User: An aspartate in a loop of a bacterial DUF3782 domain-containing protein meets this nanobody's N-terminus, CDR1 and CDR3. What else forms the site?

Target: MATTSEDVWRLLAELATAQAELTAAQKETDKQLKETDLLLKEVSQQQKENAQQIKETDRQQKKTDKQLKELGQQIGGLGAKFGSFTEGLALPSMETILRQRFGMEVVSPSVRVSKNGQHLEIDVLAYTNGELNTAYIVEVKSHAREESITQLKSILQRFRRFFSEHKDKKLYGILAAVDLSPELREKILQEGLYVARIHDQVFELDIPDNFQPQPY

Starting nanobody: QVQLQESGGGLVAAGGSLRLSCAASGNSISNYAVGWYRQAPGKERELVASINGEGYAKYADSVKGRFTISRDNAKNTVYLAMASLKPEDTAVYYCAAPRGGGAVPTPGAEKFFDYWGQGTQVTVSS

Backbone model:
Amino acid sequence: MATTSEDVWRLLAELATAQAELTAAQKETDKQLKETDLLLKEVSQQQKENAQQIKETDRQQKKTDKQLKELGQQIGGLGAKFGSFTEGLALPSMETILRQRFGMEVVSPSVRVSKNGQHLEIDVLAYTNGELNTAYIVEVKSHAREESITQLKSILQRFRRFFSEHKDKKLYGILAAVDLSPELREKILQEGLYVARIHDQVFELDIPDNFQPQPY
Amino acid sequence: QVQLQESGGGLVAAGGSLRLSCAASGNSISNYAVGWYRQAPGKERELVASINGEGYAKYADSVKGRFTISRDNAKNTVYLAMASLKPEDTAVYYCAAPRGGGAVPTPGAEKFFDYWGQGTQVTVSS
Repeated sequence: MATTSEDVWRLLAELATAQAELTAAQKETDKQLKETDLLLKEVSQQQKENAQQIKETDRQQKKTDKQLKELGQQIGGLGAKFGSFTEGLALPSMETILRQRFGMEVVSPSVRVSKNGQHLEIDVLAYTNGELNTAYIVEVKSHAREESITQLKSILQRFRRFFSEHKDKKLYGILAAVDLSPELREKILQEGLYVARIHDQVFELDIPDNFQPQPY
Repeated sequence: QVQLQESGGGLVAAGGSLRLSCAASGNSISNYAVGWYRQAPGKERELVASINGEGYAKYADSVKGRFTISRDNAKNTVYLAMASLKPEDTAVYYCAAPRGGGAVPTPGAEKFFDYWGQGTQVTVSS
């Protein structure tokens, strides 16, 4: 069958249209790639700035730690104890909050559990059974950081896999810290986690009037 | 800030009933645990009943079966219904709340309560 010149011109027009559509699609892809590249550069620059801020915060923390150690030596060697200070004070004052304010009947410090080769460590676990059927997980930090939030949330999310007897409990988290920035305090509260801080040698809850804890 | 105001106290004969109200203003208390305390002359203040934001209640042994605590979050109010009243129930009754949500407070939790009402007198005659 001989191909007419009309058939050839029609096929060429179709090819030209297809090429134009491909070119337009390539331009749109290029635009999206350029926009993505700019966003990645902004993120990279922001990460560099964050890293410098973290380094300066670490320098300030080390300077504060040295000053506290020097003061502790003046007061009978308290500086050598700063690393374990919060854990030694946390049990009496935190247990009081857990039992008296929150109504927890069981308070267990230093809970360690292994299941199927996986491990979970909890600084303080508190719970009660019955109608209230609630548990609290407390993590105690000398110096709280954003990683502290991630760690506590990970423990909360993994808890029921390790403690099947508590799977139906309402579950809340408390981050108890000696040193905590106002910005990090707000981030902790935004995650629905309780904040506790040391005042006059005891932990006290540091939450706003209308704080809404999030069950995990 | 939360302000608490008790009402509903008064004089009642033994075996009678009263209902106390704790009205909150300033902020919603829908997520707050609220406790009712009482203090008789010459005695220490004691926790009578408490209720959390979800409605779970606890009672002192001396009032179990006779008192009922409840909440109406739409009215921002917590109630203490008192039945089968005895002369030993004579006291000033206070409502109190800590900041934020949480589980139901227990006896000895007074130091964690930031907000207290001014009290309402309940007198039970023999």

Expert: Besides that aspartate, Asp209, the target offers CDR3 a helix bearing Gln100 and Arg101, and offers CDR2 Glu131 and Lys170. All structures and binding outcomes here are computed predictions, not measurements. Numbering is sequential along each chain, not by an antibody scheme.

User: What does Y32V/G100T do to the nanobody?

Expert: It is predicted to be strongly deleterious. Binder Tyr32 in CDR1 and Gly100 in CDR3 normally hydrogen-bond to the backbone of target Asp209, whereas the variant has no reliable placement. Valine lacks the hydroxyl and threonine may crowd the loop, so either could be responsible.

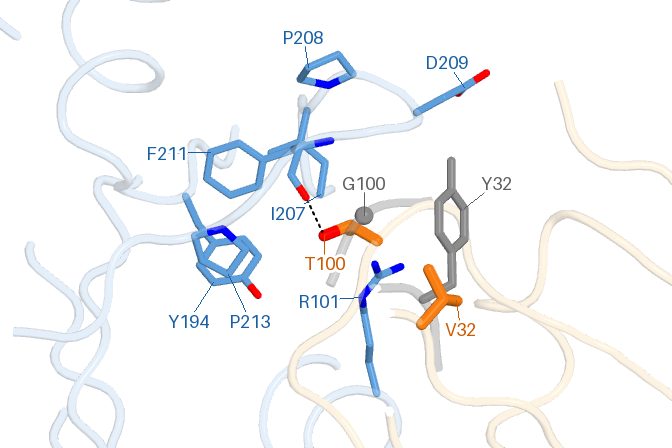
Y32V/G100T near target Arg101, Tyr194 and Asp209, with old side chains gray, new ones orange and target residues blue. These views use one predicted model apiece and draw its polar contacts as dashes; some don't hold up in repeat predictions, and the text doesn't count them.

User: And N27K/G100Y?

Expert: It is a far poorer predicted binder, with an uncertain pose. Binder Asn27 in CDR1 only grazes target Asp209 to begin with, so the likelier problem is a bulky ring where Gly100 brings the backbones together.

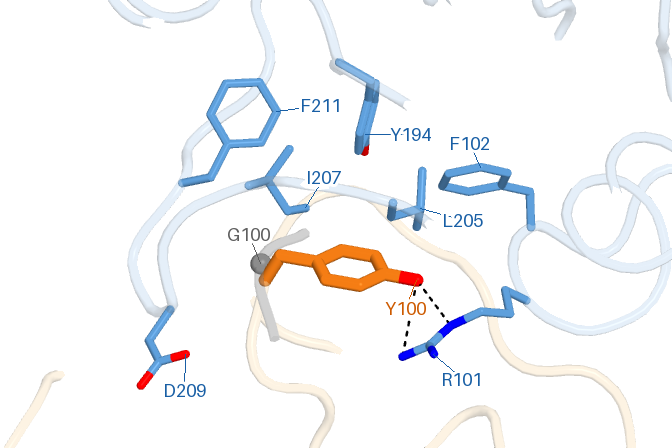
G100Y near target Arg101, Phe102 and Asp209.

User: What about Y56F/F112D?

Expert: It is predicted to destabilize the complex greatly, and no dependable arrangement emerges. In the starting binder, CDR2's Tyr56 rests against target Glu131, while CDR3's Phe112 covers target Thr96, Ile97, Gln100 and Arg101. Replacing that ring with a short, charged group probably costs more than removing tyrosine's hydroxyl.

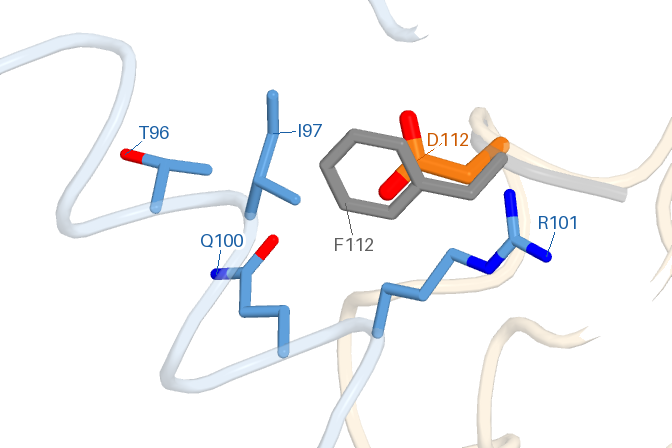
F112D overlaid on the earlier pose, beside target Thr96, Ile97, Gln100 and Arg101.

User: How does G100A/T106V fare?

Expert: It is much less likely to bind, by the model, and cannot be placed reliably. Binder Thr106 in CDR3 ordinarily bonds to target Gln100's backbone through its own backbone and hydroxyl. Valine lacks that hydroxyl, and even a methyl at position 100 may disturb the approach to target Asp209.

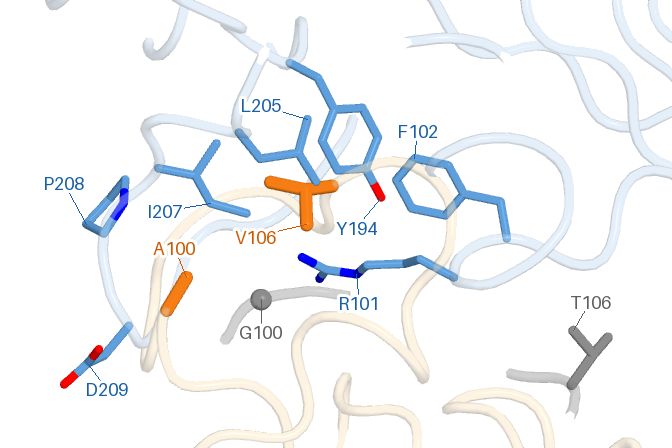
G100A/T106V overlaid on the earlier pose, near target Arg101, Tyr194 and Asp209.

User: And G100A/G101Y?

Expert: It is predicted to bind far more weakly, so the start remains the working design. Binder Gly101's backbone bonds to target Arg101 and Tyr194, next to Gly100's link to Asp209. The variant's pose is unresolved; this stretch may need glycine's small size or flexibility.

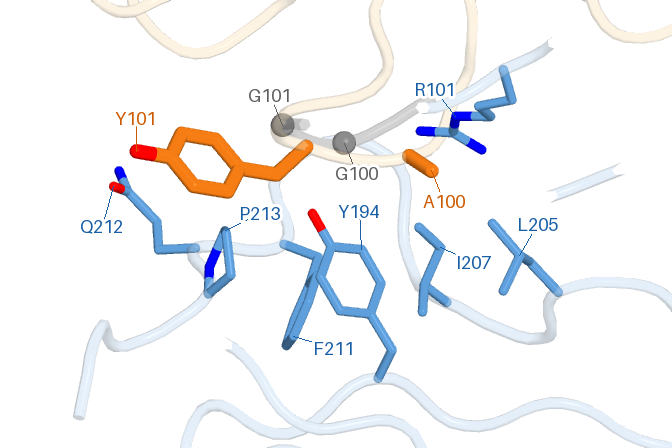
G100A/G101Y overlaid on the earlier pose, near target Arg101, Tyr194 and Phe211.

User: What happens with Y32K/G102N?

Expert: It is predicted to be beneficial and becomes the working design. Binder Lys32 keeps tyrosine's bond to the backbone of target Asp209. Where binder Gly102 makes only faint contact, Asn102 lies against target Phe102, hydrogen-bonds to Tyr136 and Tyr194, and reaches Arg101 through its backbone. An amide suits those tyrosine hydroxyls and may outweigh contacts lost nearby in CDR3, though neither edit is isolated.

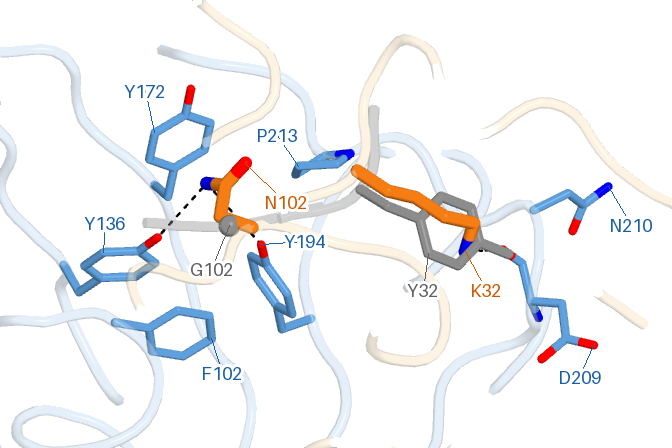
Y32K/G102N with target Phe102, Tyr136, Tyr194 and Asp209.

User: What does A57T/P107E do?

Expert: It is predicted to be neutral and is not kept. Binder position 57 in CDR2 has no lasting target contact as either residue, and position 107 in CDR3 only brushes target Gln100 before and after.

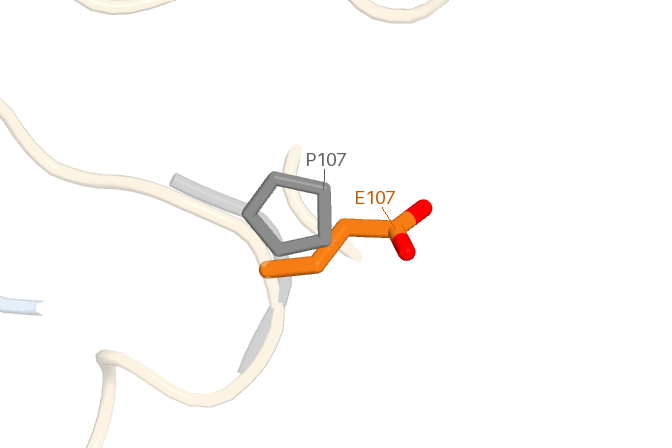
P107E, with no target residue close enough to draw.

User: And Y56L/P98I?

Expert: It is predicted to bind more tightly, and both edits carry forward. Binder Leu56 retains tyrosine's contact with target Glu131 and adds Leu132, a natural hydrophobic partner. Binder Ile98, like proline, hardly meets target Arg101, but may let CDR3 settle differently: binder Arg99 regains a backbone bond to that arginine, and Asn102 now meets target Tyr172. Either edit could account for the gain.

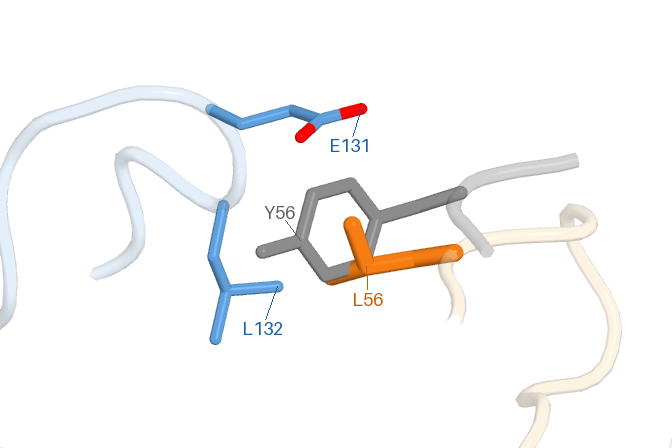
Y56L beside target Glu131 and Leu132.

User: How about N31D/A109L?

Expert: It is a poorer predicted binder than the working design. Binder Asn31 in CDR1 skims target Phe211 and Gln212; Asp31 also approaches Asn210 and Asp209, whose like charge may repel it. Binder Leu109 in CDR3 rests on target Gln100 as alanine does, adding bulk without a new partner.

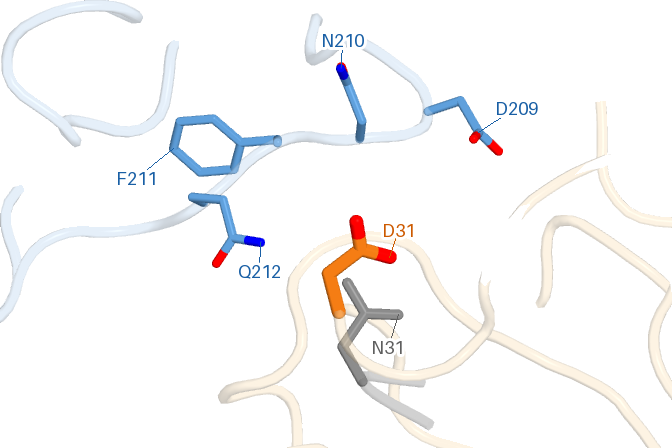
N31D near target Asp209, Asn210, Phe211 and Gln212.

User: What comes of N27R/P105I?

Expert: It is predicted to be deleterious. Binder Arg27 sits more fully against target Asp209 than asparagine does, but Ile105 in CDR3 loses proline's light contact with target Gln100 and Arg101. Binder Thr106's backbone bond and Ala109's contact with Gln100 also disappear, suggesting that proline shapes the loop against the helix.

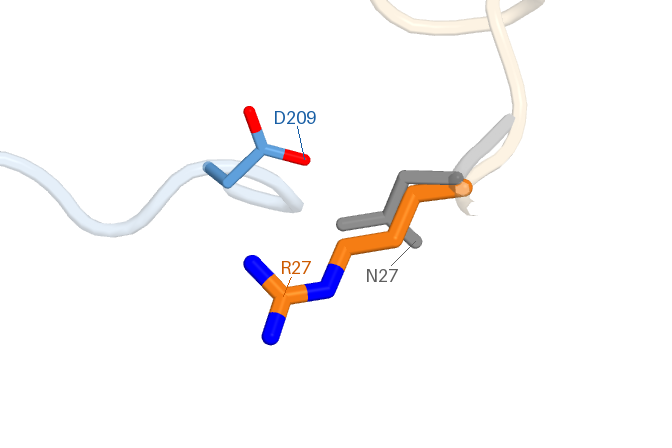
N27R beside target Asp209, with the old binder overlaid on the new pose.

User: And G101N/A109M?

Expert: It is predicted to destabilize the complex severely. Binder Gly101 pairs backbones with target Phe211, whereas Asn101 merely grazes Pro213, and its neighbours lose backbone bonds too. Binder Met109 adds target Arg101 to alanine's Gln100 contact. Crowding at either position is plausible.

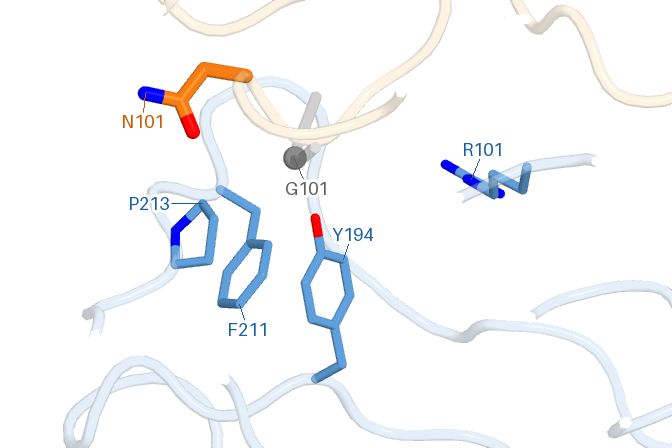
G101N near target Arg101, Tyr194, Phe211 and Pro213.

User: What about P107E alone?

Expert: It is predicted to stabilize the complex and joins the working design. Binder Glu107, like proline, only brushes target Gln100. Elsewhere, binder Asn31 meets target Asn210 and binder Glu54 bonds to target Tyr172, but binder Gly100 and Gly101 lose backbone bonds. These contacts do not clearly explain the gain. The earlier neutral trial differs in including A57T and lacking Y56L/P98I, so context may matter.

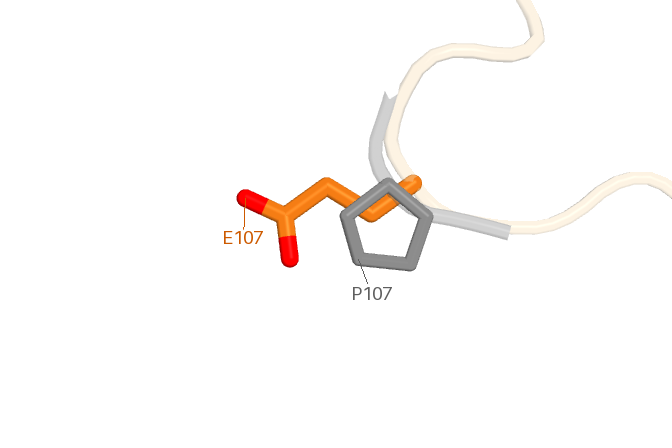
P107E, with no target residue near enough to appear.

User: What does T106I do?

Expert: It is predicted to bind more weakly. Binder Thr106's hydroxyl bonds to the backbone of target Arg99 and Gln100. Isoleucine lies against both and keeps the main-chain bond, but cannot replace the hydroxyl, which likely explains the decline. The binder glycines regain their backbone bonds without making up for it.

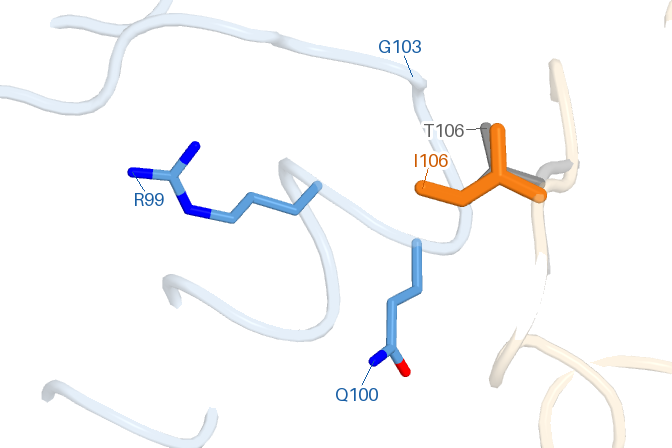
T106I beside target Arg99, Gln100 and Gly103.

User: And K32F?

Expert: It is predicted to be neutral, so lysine stays. Binder Lys32 makes a hydrogen bond and salt bridge with target Asp209, while phenylalanine simply leans against it. Binder Arg99 gains a salt bridge to that aspartate, perhaps compensating.

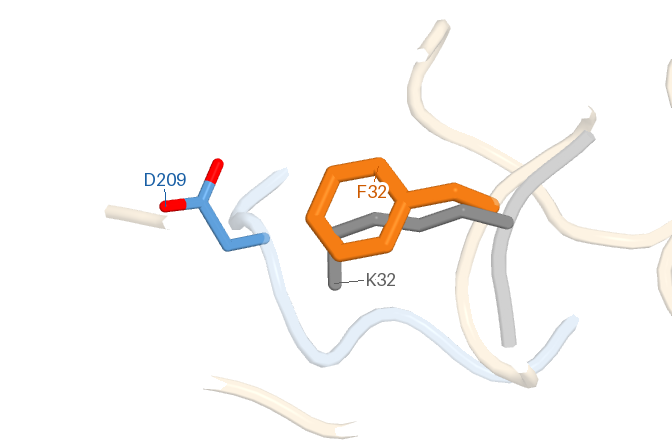
K32F beside target Asp209.

User: How does A109P fare?

Expert: It is far less likely to bind, by the model. Binder Pro109 contacts target Gln100 just as alanine does, yet contacts around target Asp209 rearrange, including loss of binder Lys32's salt bridge. Proline restricts the backbone and removes its amide hydrogen, which may distort CDR3.

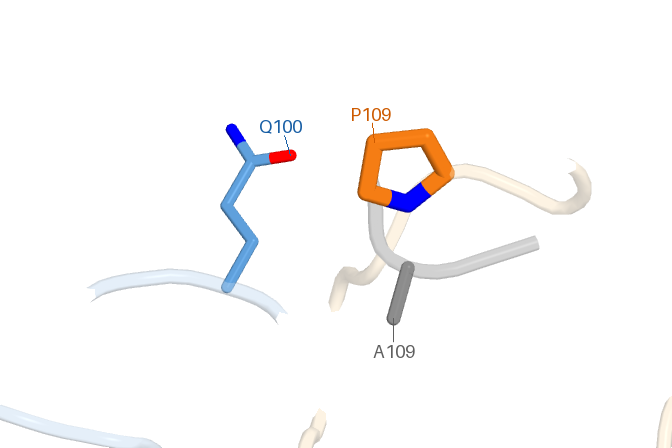
A109P beside target Gln100.

User: Which design is best overall?

Expert: The one carrying Y32K/Y56L/P98I/G102N/P107E. It is a far better predicted binder than the start, with a confidently modelled interface.

Its sequence: QVQLQESGGGLVAAGGSLRLSCAASGNSISNKAVGWYRQAPGKERELVASINGEGLAKYADSVKGRFTISRDNAKNTVYLAMASLKPEDTAVYYCAAIRGGNAVPTEGAEKFFDYWGQGTQVTVSS

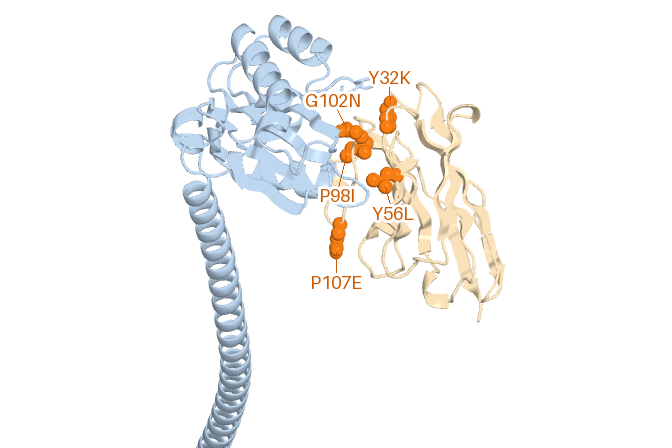
The whole final complex, with the target pale blue, the binder pale orange and side chains that differ from the start as orange spheres.

User: What does this target want from a binder?

Expert: The predictions favor a CDR3 that fits the target helix closely, with aromatic Phe112 across its surface, Thr106's hydroxyl on its backbone and small Ala109 against target Gln100. They also favor an amide at binder position 102 for target Tyr136 and Tyr194, leucine at 56 for target Leu132, and isoleucine at 98, though each arrives with another edit. Binder Glu107 is favored in this background despite little contact. Beside target Asp209, binder position 32 accepts lysine or phenylalanine.

The predictions argue most directly against proline at binder position 109 and trading Thr106's hydroxyl for hydrophobic bulk. Paired edits also suggest keeping binder Gly100, Gly101 and Pro105, and avoiding large side chains at 109 or aspartate at 31 and 112.